Side-chain swaps in a minibinder against a DUF739 family protein

The target, a DUF739 family protein from Limosilactobacillus reuteri: MVDLIDYDYSKLKGRIAEKNYTMKSLAKAAAIGRTSLSMKLNNHTTAGFNQKEMQRIANVLDINLSDISDYFFVSPVQKNVQKR

The starting binder, 63 residues long: MIRFLRKMRRKIRELRRIAREQGIKGVRIEALIFFDKNGKAYAVLDVIDKNGNVVMTAHVKQQ

A model of the two together, with the target as the first chain:
């Protein structure tokens, strides 16, 4: 029914730290709810980031639009499990 | 690509149905498609109310 969101945000989290942000300060800078940001980065929601949220985060972290997918759409390393 | 677009259309119909059931009228859906390094497509579907607020979001992945 609903596609589960299961992205690997390691690179995004690394960029956040590289730019000296915490969850709190990034949420403030990007005008995103702190709890919502944390839940999405930990894959605790089915919705994932919306378009505005991704753009705001990318702007704050100096991520080029052409590179957005490298940070937000990374499949996790998986065991030997068949997926469609 | 055809299966991905069909999957997107199906999700869009589902989102419109949910919005209608919740009494949210006059919604529009904005879709933006991203591609990863392997060329796999991801669509972000935002449901936007009359005030410009995103009231629902869904992602659709190729495959």
């Amino acid at each position: 029914m609903v596609d589960l969101i299961d992205y690997d945000y390691s690179k995004l989290k690394g960029r956040i730290a590289e730019k000296n942000y915490t969850m709190k300060s990034l949420a403030k800078a990007a005008a995103i709810g702190r709890t919502s940001l944390s839940m999405k980065l930990n894959n605790h929601t089915t919705a994932g980031f919306n378009q505005k949220e991704m753009q705001r985060i990318a702007n704050v972290l100096d991520i080029n639009l052409s590179d957005i997918s490298d940070y937000f759409f990374v499949s996790p390393v998986q065991k030997n499990v068949q997926k469609r | 690509m055809i299966r991905f677009l069909r999957k997107m259309r199906r999700k869009i119909r589902e989102l419109r149905r949910i919005a209608r059931e919740q009494g949210i009228k006059g919604v529009r859906i904005e879709a933006l498609i991203f591609f990863d390094k392997n060329g796999k497509a991801y669509a972000v579907l935002d449901v936007i109310d009359k005030n410009g607020n995103v009231v629902m979001t869904a992602h659709v992945k190729q495959q």

The site comprises target Q51, K52, M54 and I68 to D70 in helices, along with target M1 to D3, I5, Y7, T46 to N50, F73 and S75 in loops. The binder meets it mainly with three strands. Every structure and effect here comes from a computed prediction of the interface, and none is measured.

Each candidate is built on the parent sequence, meaning the best design so far, and is compared with it. Target residues are marked as such; all others belong to the binder.

1. Problem: The swaps are L to E at position 32, K to R at 40 and V to I at 54. L32 in the first strand rests on target Q51, K40 in the second grazes target S75, and loop residue V54 meets target N50. Do they reduce predicted affinity? Solution: No, they leave it about as it is, and the parent stays. All keep their partners, and I54 also reaches target K52. Position 32 appears not to need a hydrophobic side chain.

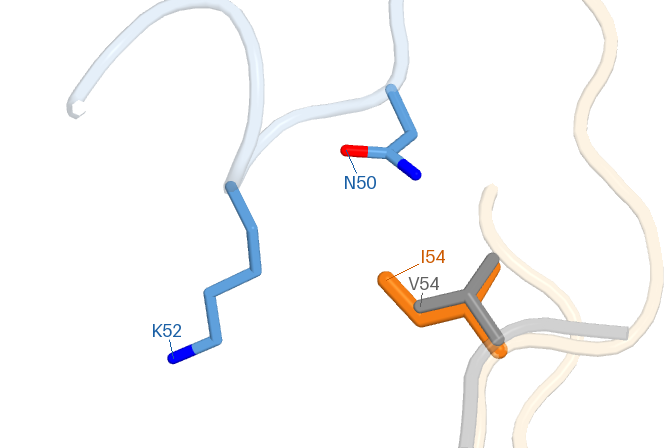
V to I at position 54 beside target N50 and K52, with the old side chain gray, the new one orange and target residues blue. Dashes in these pictures mark polar contacts in a single prediction; the discussion ignores those that don't recur across predictions.

2. Problem: In the first helix, K11 hydrogen-bonds to the backbone of target M1. F34 lies against target M54, I68 and F73. H59, in the third strand, contacts target I5, Y7 and G48 and hydrogen-bonds to target Y7 and the target F49 backbone. Are K to I at position 11, F to M at 34 and H to S at 59 harmful or helpful to the modelled complex? Solution: Very harmful. No reliable pose emerges. Removing the rings at 34 and 59 may hollow out the interface, though no swap is isolated.

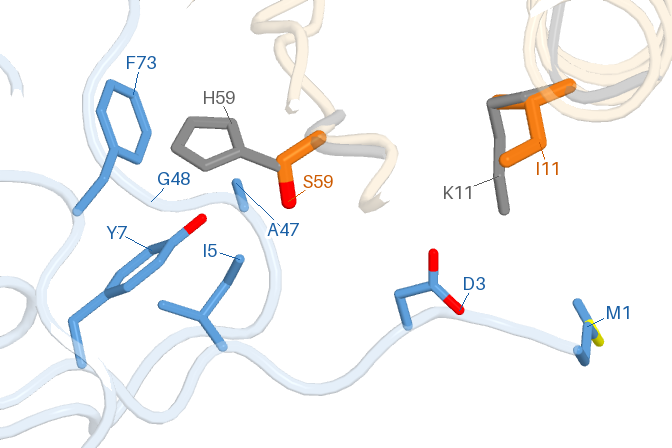
H to S at position 59 and K to I at 11, laid onto the parent's pose near target M1, I5 and Y7.

3. Problem: D36 in the first strand grazes target S69 and F73, and loop residue K37 brushes target D70. Is predicted binding preserved, improved or reduced following D to L at position 36 and K to H at 37? Solution: Greatly reduced, and the binder cannot be placed with confidence. Such faint contacts hardly explain this; the charges may help the strand turn into its loop.

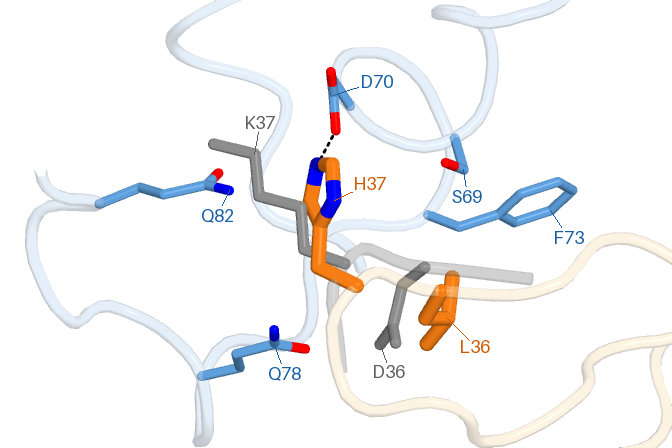
D to L at position 36 and K to H at 37, near target S69, D70 and F73.

4. Problem: L32 rests on target Q51, and F34 on target M54, I68 and F73. Please say whether L to Y at position 32 and F to Y at 34 improve predicted affinity. Solution: Yes, it improves, and both swaps enter the parent sequence. The tyrosines keep the old packing, and Y34 adds a hydrogen bond to target Q51, while E30 and V44 lose their contacts with that residue. Tyrosine probably suits position 34 by offering a ring to the hydrophobic patch and a hydroxyl to its polar rim.

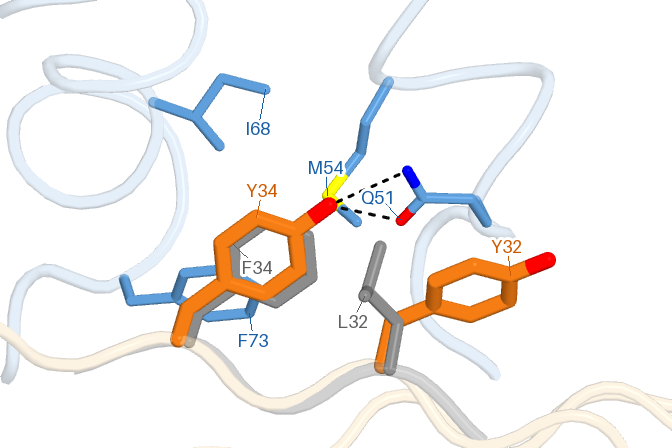
F to Y at position 34 and L to Y at 32, with target Q51, M54, I68 and F73.

5. Problem: D36 skims target S69 and F73, while in the third strand T57 meets target N50 and K61 meets target Y7. Is the target expected to be bound less tightly after D to F at position 36, T to I at 57 and K to H at 61? Solution: Yes, far less tightly, with no dependable pose. Larger nonpolar groups at 36 and 57 may fit their partly polar surroundings poorly, but the effects cannot be separated.

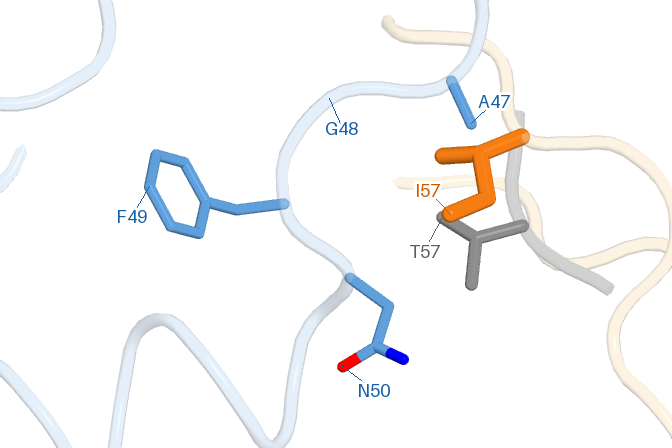
T to I at position 57, beside target A47, G48, F49 and N50.

6. Problem: In the second strand, V44 sits against target N50, M54 and F73, and D46 touches target N50 and hydrogen-bonds to the target Q51 backbone. Does the candidate with V to I at position 44 and D to N at 46 retain less predicted affinity than the parent? Solution: Yes, far less, and its placement is uncertain. Both swaps look mild, yet isoleucine may crowd a snug space, and a neutral amide may accept a backbone hydrogen bond less well than a carboxylate.

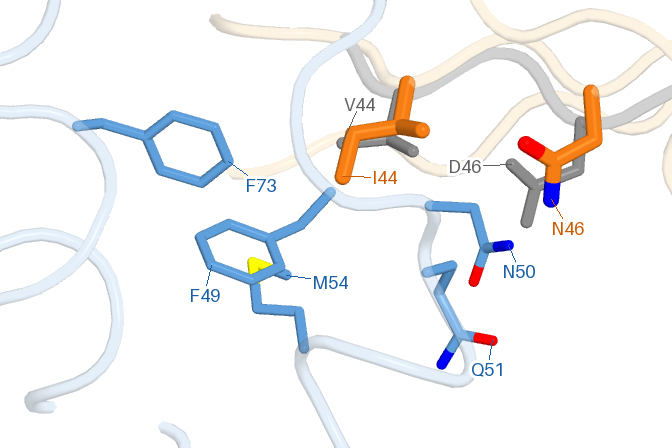
V to I at position 44 and D to N at 46, with target N50, Q51, M54 and F73.

7. Problem: D36 lightly contacts target S69 and F73, and Y42 in the second strand leans on target Y7 and F73. Do D to N at position 36 and Y to Q at 42 reduce computed affinity? Solution: Yes, sharply, leaving no trustworthy pose. Glutamine probably cannot replace a ring set against aromatic partners, though the lost charge at 36 may contribute.

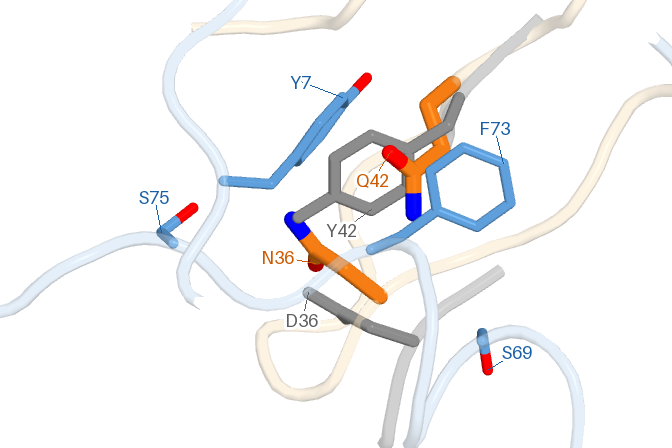
Y to Q at position 42 and D to N at 36, laid onto the parent's pose by target Y7, S69 and F73.

8. Problem: Y34 covers the hydrophobic patch and hydrogen-bonds to target Q51, while H59 bonds to target Y7 and F49. Are Y to W at position 34 and H to R at 59 harmful or helpful to the predicted complex? Solution: Very harmful, and the pose shifts. W34 keeps only target F73. R59 meets target Y7, M54 and F73 and hydrogen-bonds to target Y9 and the backbones of target F49 and F72. Neighbouring contacts rearrange, and F35 loses its backbone bond to target S69. The bulkier side chains seem to push the binder into a poorer fit despite the new bonds.

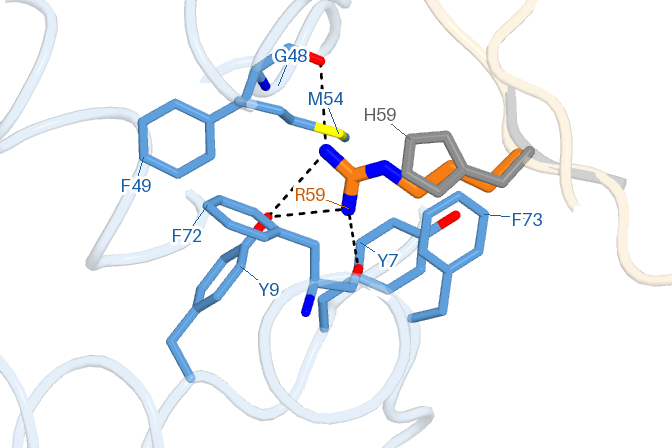
H to R at position 59, with the old binder laid onto the new pose near target Y7, Y9, F49, M54, F72 and F73.

9. Problem: Y34 bonds to target Q51, and H59 nestles among target I5, Y7 and G48. Is modelled binding preserved, improved or reduced following Y to F at position 34 and H to Q at 59? Solution: Greatly reduced. F34 keeps the packing but lacks the hydrogen bond. Q59 retains histidine's hydrogen bonds yet rests only on target I5, and K61 leaves target Y7. The missing hydroxyl, the missing ring or both are the likely cause.

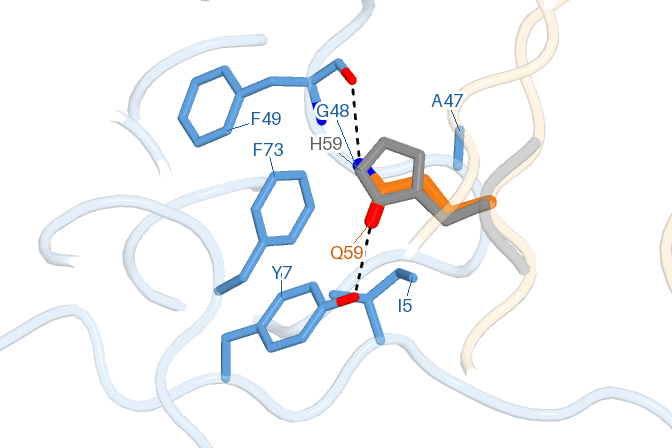
H to Q at position 59, among target I5, Y7, G48 and F49.

10. Problem: L5 in the first helix, V27 in a loop and A58 in the third strand have no lasting contact with the target. Please judge whether L to Y at position 5, V to I at 27 and A to R at 58 improve predicted affinity. Solution: Yes, it improves, and all three are carried forward. Only R58 reaches the target, brushing its T46 and A47, so contacts explain little. The swaps might steady the binder's own fold.

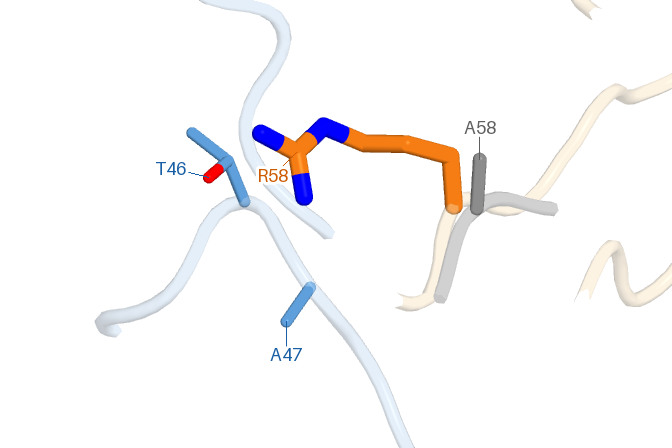
A to R at position 58, beside target T46 and A47.

11. Problem: Loop residue G52 just reaches target K52, and K61 lies along target Y7. Is the target expected to be bound less tightly after G to S at position 52 and K to A at 61? Solution: No, more tightly, and this becomes the parent sequence. S52 makes a backbone hydrogen bond to target K52, and A61 takes over from H59 against target I5. K7 gains a salt bridge with target D3, and K11 bonds to the target M1 backbone. Trimming the lysine may let the target's N-terminal stretch settle closer, while serine may steady the binder's loop.

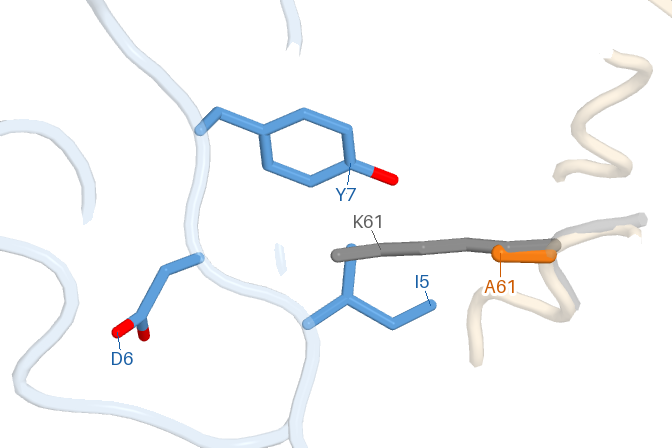
K to A at position 61, near target I5, D6 and Y7.

12. Problem: K11 bonds to the backbone of target M1, a residue that its helix neighbour E14 grazes. Does the candidate with K to E at position 11 and E to V at 14 retain less computed affinity than the parent? Solution: No, about the same, and the parent stays. E11 only brushes target M1, and V14 has no stable contact, so the hydrogen bond looks dispensable.

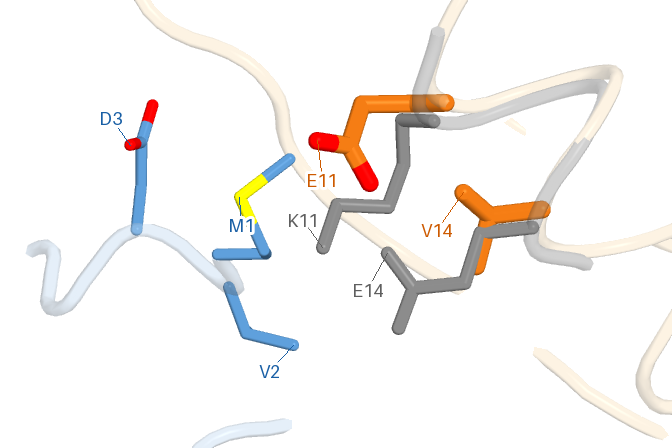
K to E at position 11 and E to V at 14, near target M1, V2 and D3.

13. Problem: Y32 rests on target Q51, and S52 has a backbone bond to target K52. Do Y to N at position 32 and S to E at 52 reduce predicted affinity? Solution: No, they leave it roughly unchanged, and neither is adopted. Both contacts survive. The ring at 32 seems unnecessary, and a backbone bond can plausibly accommodate different side chains at 52.

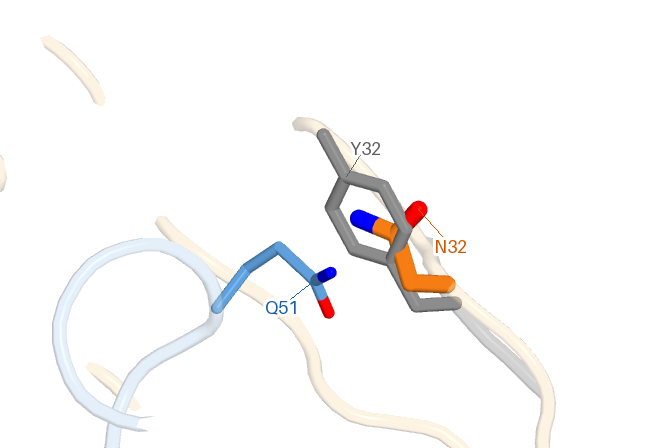
Y to N at position 32, beside target Q51.

14. Problem: In the current parent, K37 forms a salt bridge with target D70, and V54 sits against target N50. Are K to R at position 37 and V to D at 54 harmful or helpful to the modelled complex? Solution: Very harmful, with no reliable pose. Arginine keeps the positive charge, so suspicion falls on putting a carboxylate where valine and isoleucine both fit. Arginine's different shape could still matter.

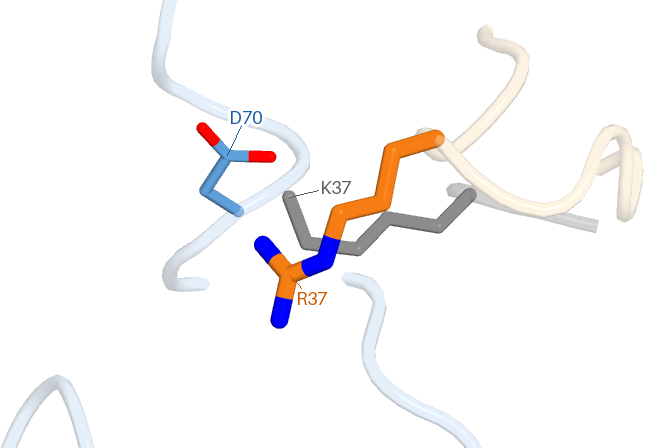
K to R at position 37, laid onto the parent's pose beside target D70.

15. Problem: Y32 touches target Q51, and Y34 hydrogen-bonds to it from the hydrophobic patch. Is predicted binding preserved, improved or reduced following Y to L at position 32 and Y to F at 34? Solution: Greatly reduced. The packing remains, but the bond to target Q51 goes, as do the links from K7 and K11 to target D3 and M1. Since candidate 13 tolerates losing Y32, the Y34 hydroxyl is the likelier explanation.

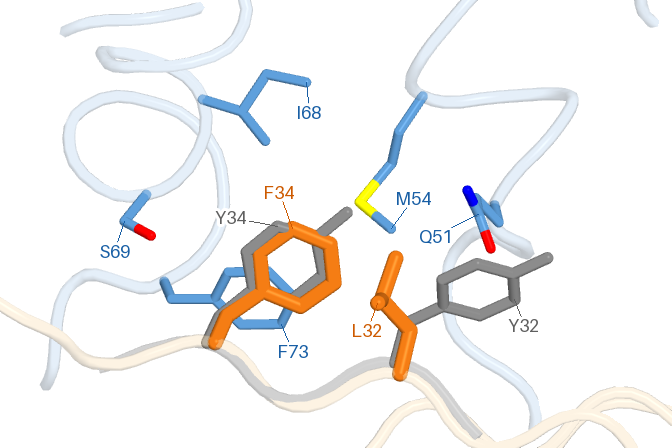
Y to F at position 34 and Y to L at 32, with target Q51, M54, I68 and F73.

16. Problem: E14 skims target M1, and loop residue N38 has no regular partner on the target. Please decide whether E to M at position 14 and N to D at 38 improve computed affinity. Solution: No, it holds about steady, and the parent stays. Neither new residue engages the target. K11 loses its bond to target M1, again suggesting that this bond matters little.

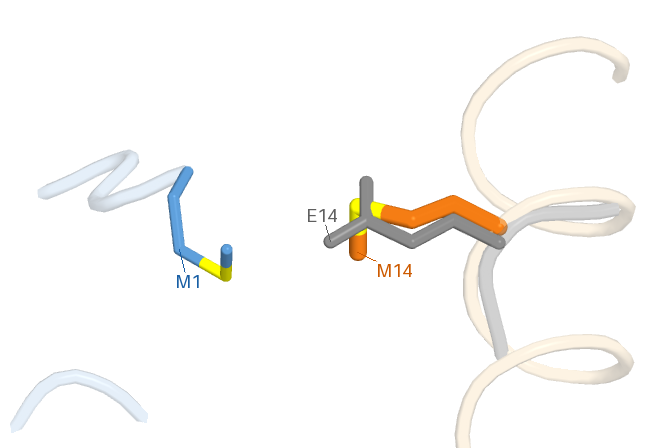
E to M at position 14, near target M1.

17. Problem: F35 makes a backbone hydrogen bond to target S69. Y42 lies against target Y7 and F73 and now also bonds to target S75. Is the target expected to be bound less tightly after F to G at position 35 and Y to D at 42? Solution: Yes, far less tightly, and no clear pose results. Glycine may loosen the first strand, and, as in candidate 7, a smaller polar residue at 42 probably serves the target's aromatic rings poorly.

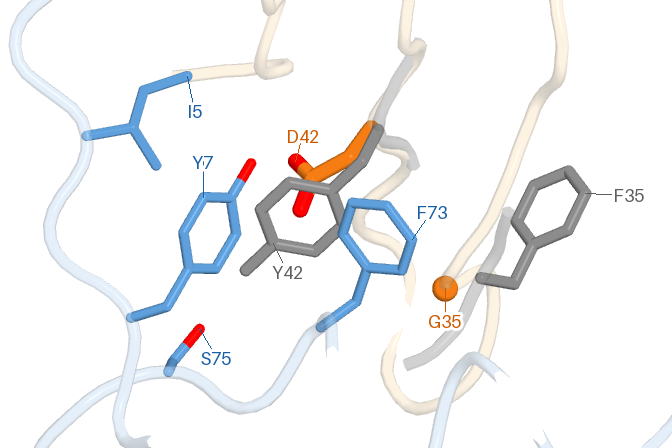
Y to D at position 42 and F to G at 35, laid onto the parent's pose near target Y7, F73 and S75.

18. Problem: D36 grazes target F73 and S75, R58 brushes target T46 and A47, and A61 meets target I5. Does the candidate with D to E at position 36, R to Y at 58 and A to V at 61 retain less predicted affinity than the parent? Solution: Yes, it retains less. E36 contacts target V74 and hydrogen-bonds to the side chain and backbone of target S75, Y58 bonds to target D3, and V61 keeps target I5. However, K7 loses its salt bridge with target D3. The new polar bonds may not repay that loss and the cost of shedding water.

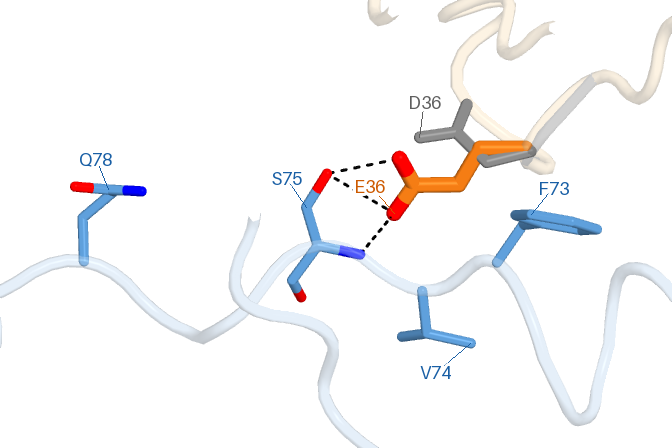
D to E at position 36, beside target F73, V74 and S75.

19. Problem: K37 pairs with target D70, and S52 bonds to target K52. H59 contacts target Y7, G48 and F73, with hydrogen bonds to target Y7 and F49. Do K to Y at position 37, S to Q at 52 and H to T at 59 reduce predicted affinity? Solution: Yes, severely, and the pose is unresolved. Position 52 tolerates the similarly sized glutamate, so the lost charge at 37 and ring at 59 are likelier causes.

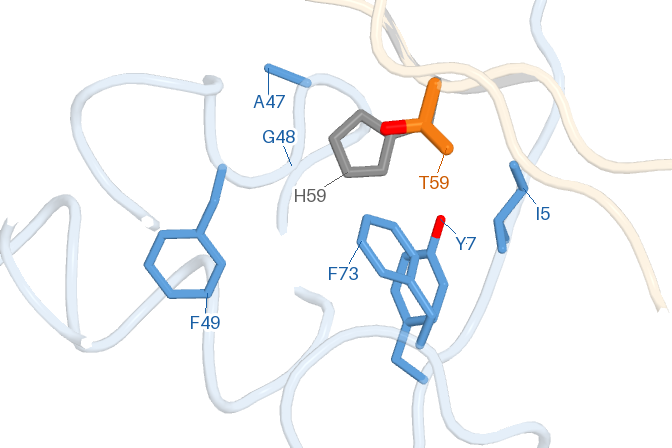
H to T at position 59, laid onto the parent's pose among target Y7, G48, F49 and F73.

The best design is candidate 11, which combines Y5, I27, Y32, Y34, S52, R58 and A61. Its interface is confidently modelled, and it is predicted to bind far better than the starting binder.

Its sequence: MIRFYRKMRRKIRELRRIAREQGIKGIRIEAYIYFDKNGKAYAVLDVIDKNSNVVMTRHVAQQ

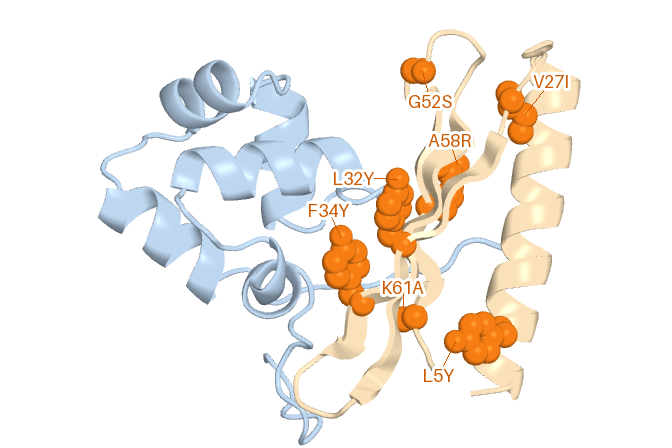
The whole final complex, with the target pale blue, the binder pale orange and side chains that differ from the start as orange spheres.

The predictions favor a closely fitted sheet around target F73. They prefer tyrosine at 34, covering target M54, I68 and F73 while bonding to target Q51, and an aromatic ring at 42 against target Y7 and F73. At 59 they prefer histidine, which combines compact packing with hydrogen bonds to target Y7 and F49. Around target N50, they support keeping V44, D46, T57 and a nonpolar residue at 54. At the edges, they favor lysines facing target D3 and D70, aspartate at 36 and probably a small residue at 61. Because the swaps come in groups, each preference is an inference.

Positions 11, 14, 32, 38, 40 and 52 appear more forgiving. The changes to avoid are enlarging 34 and 59, stripping the rings from 42 or 59, and adding peripheral hydrogen bonds at the expense of an existing salt bridge.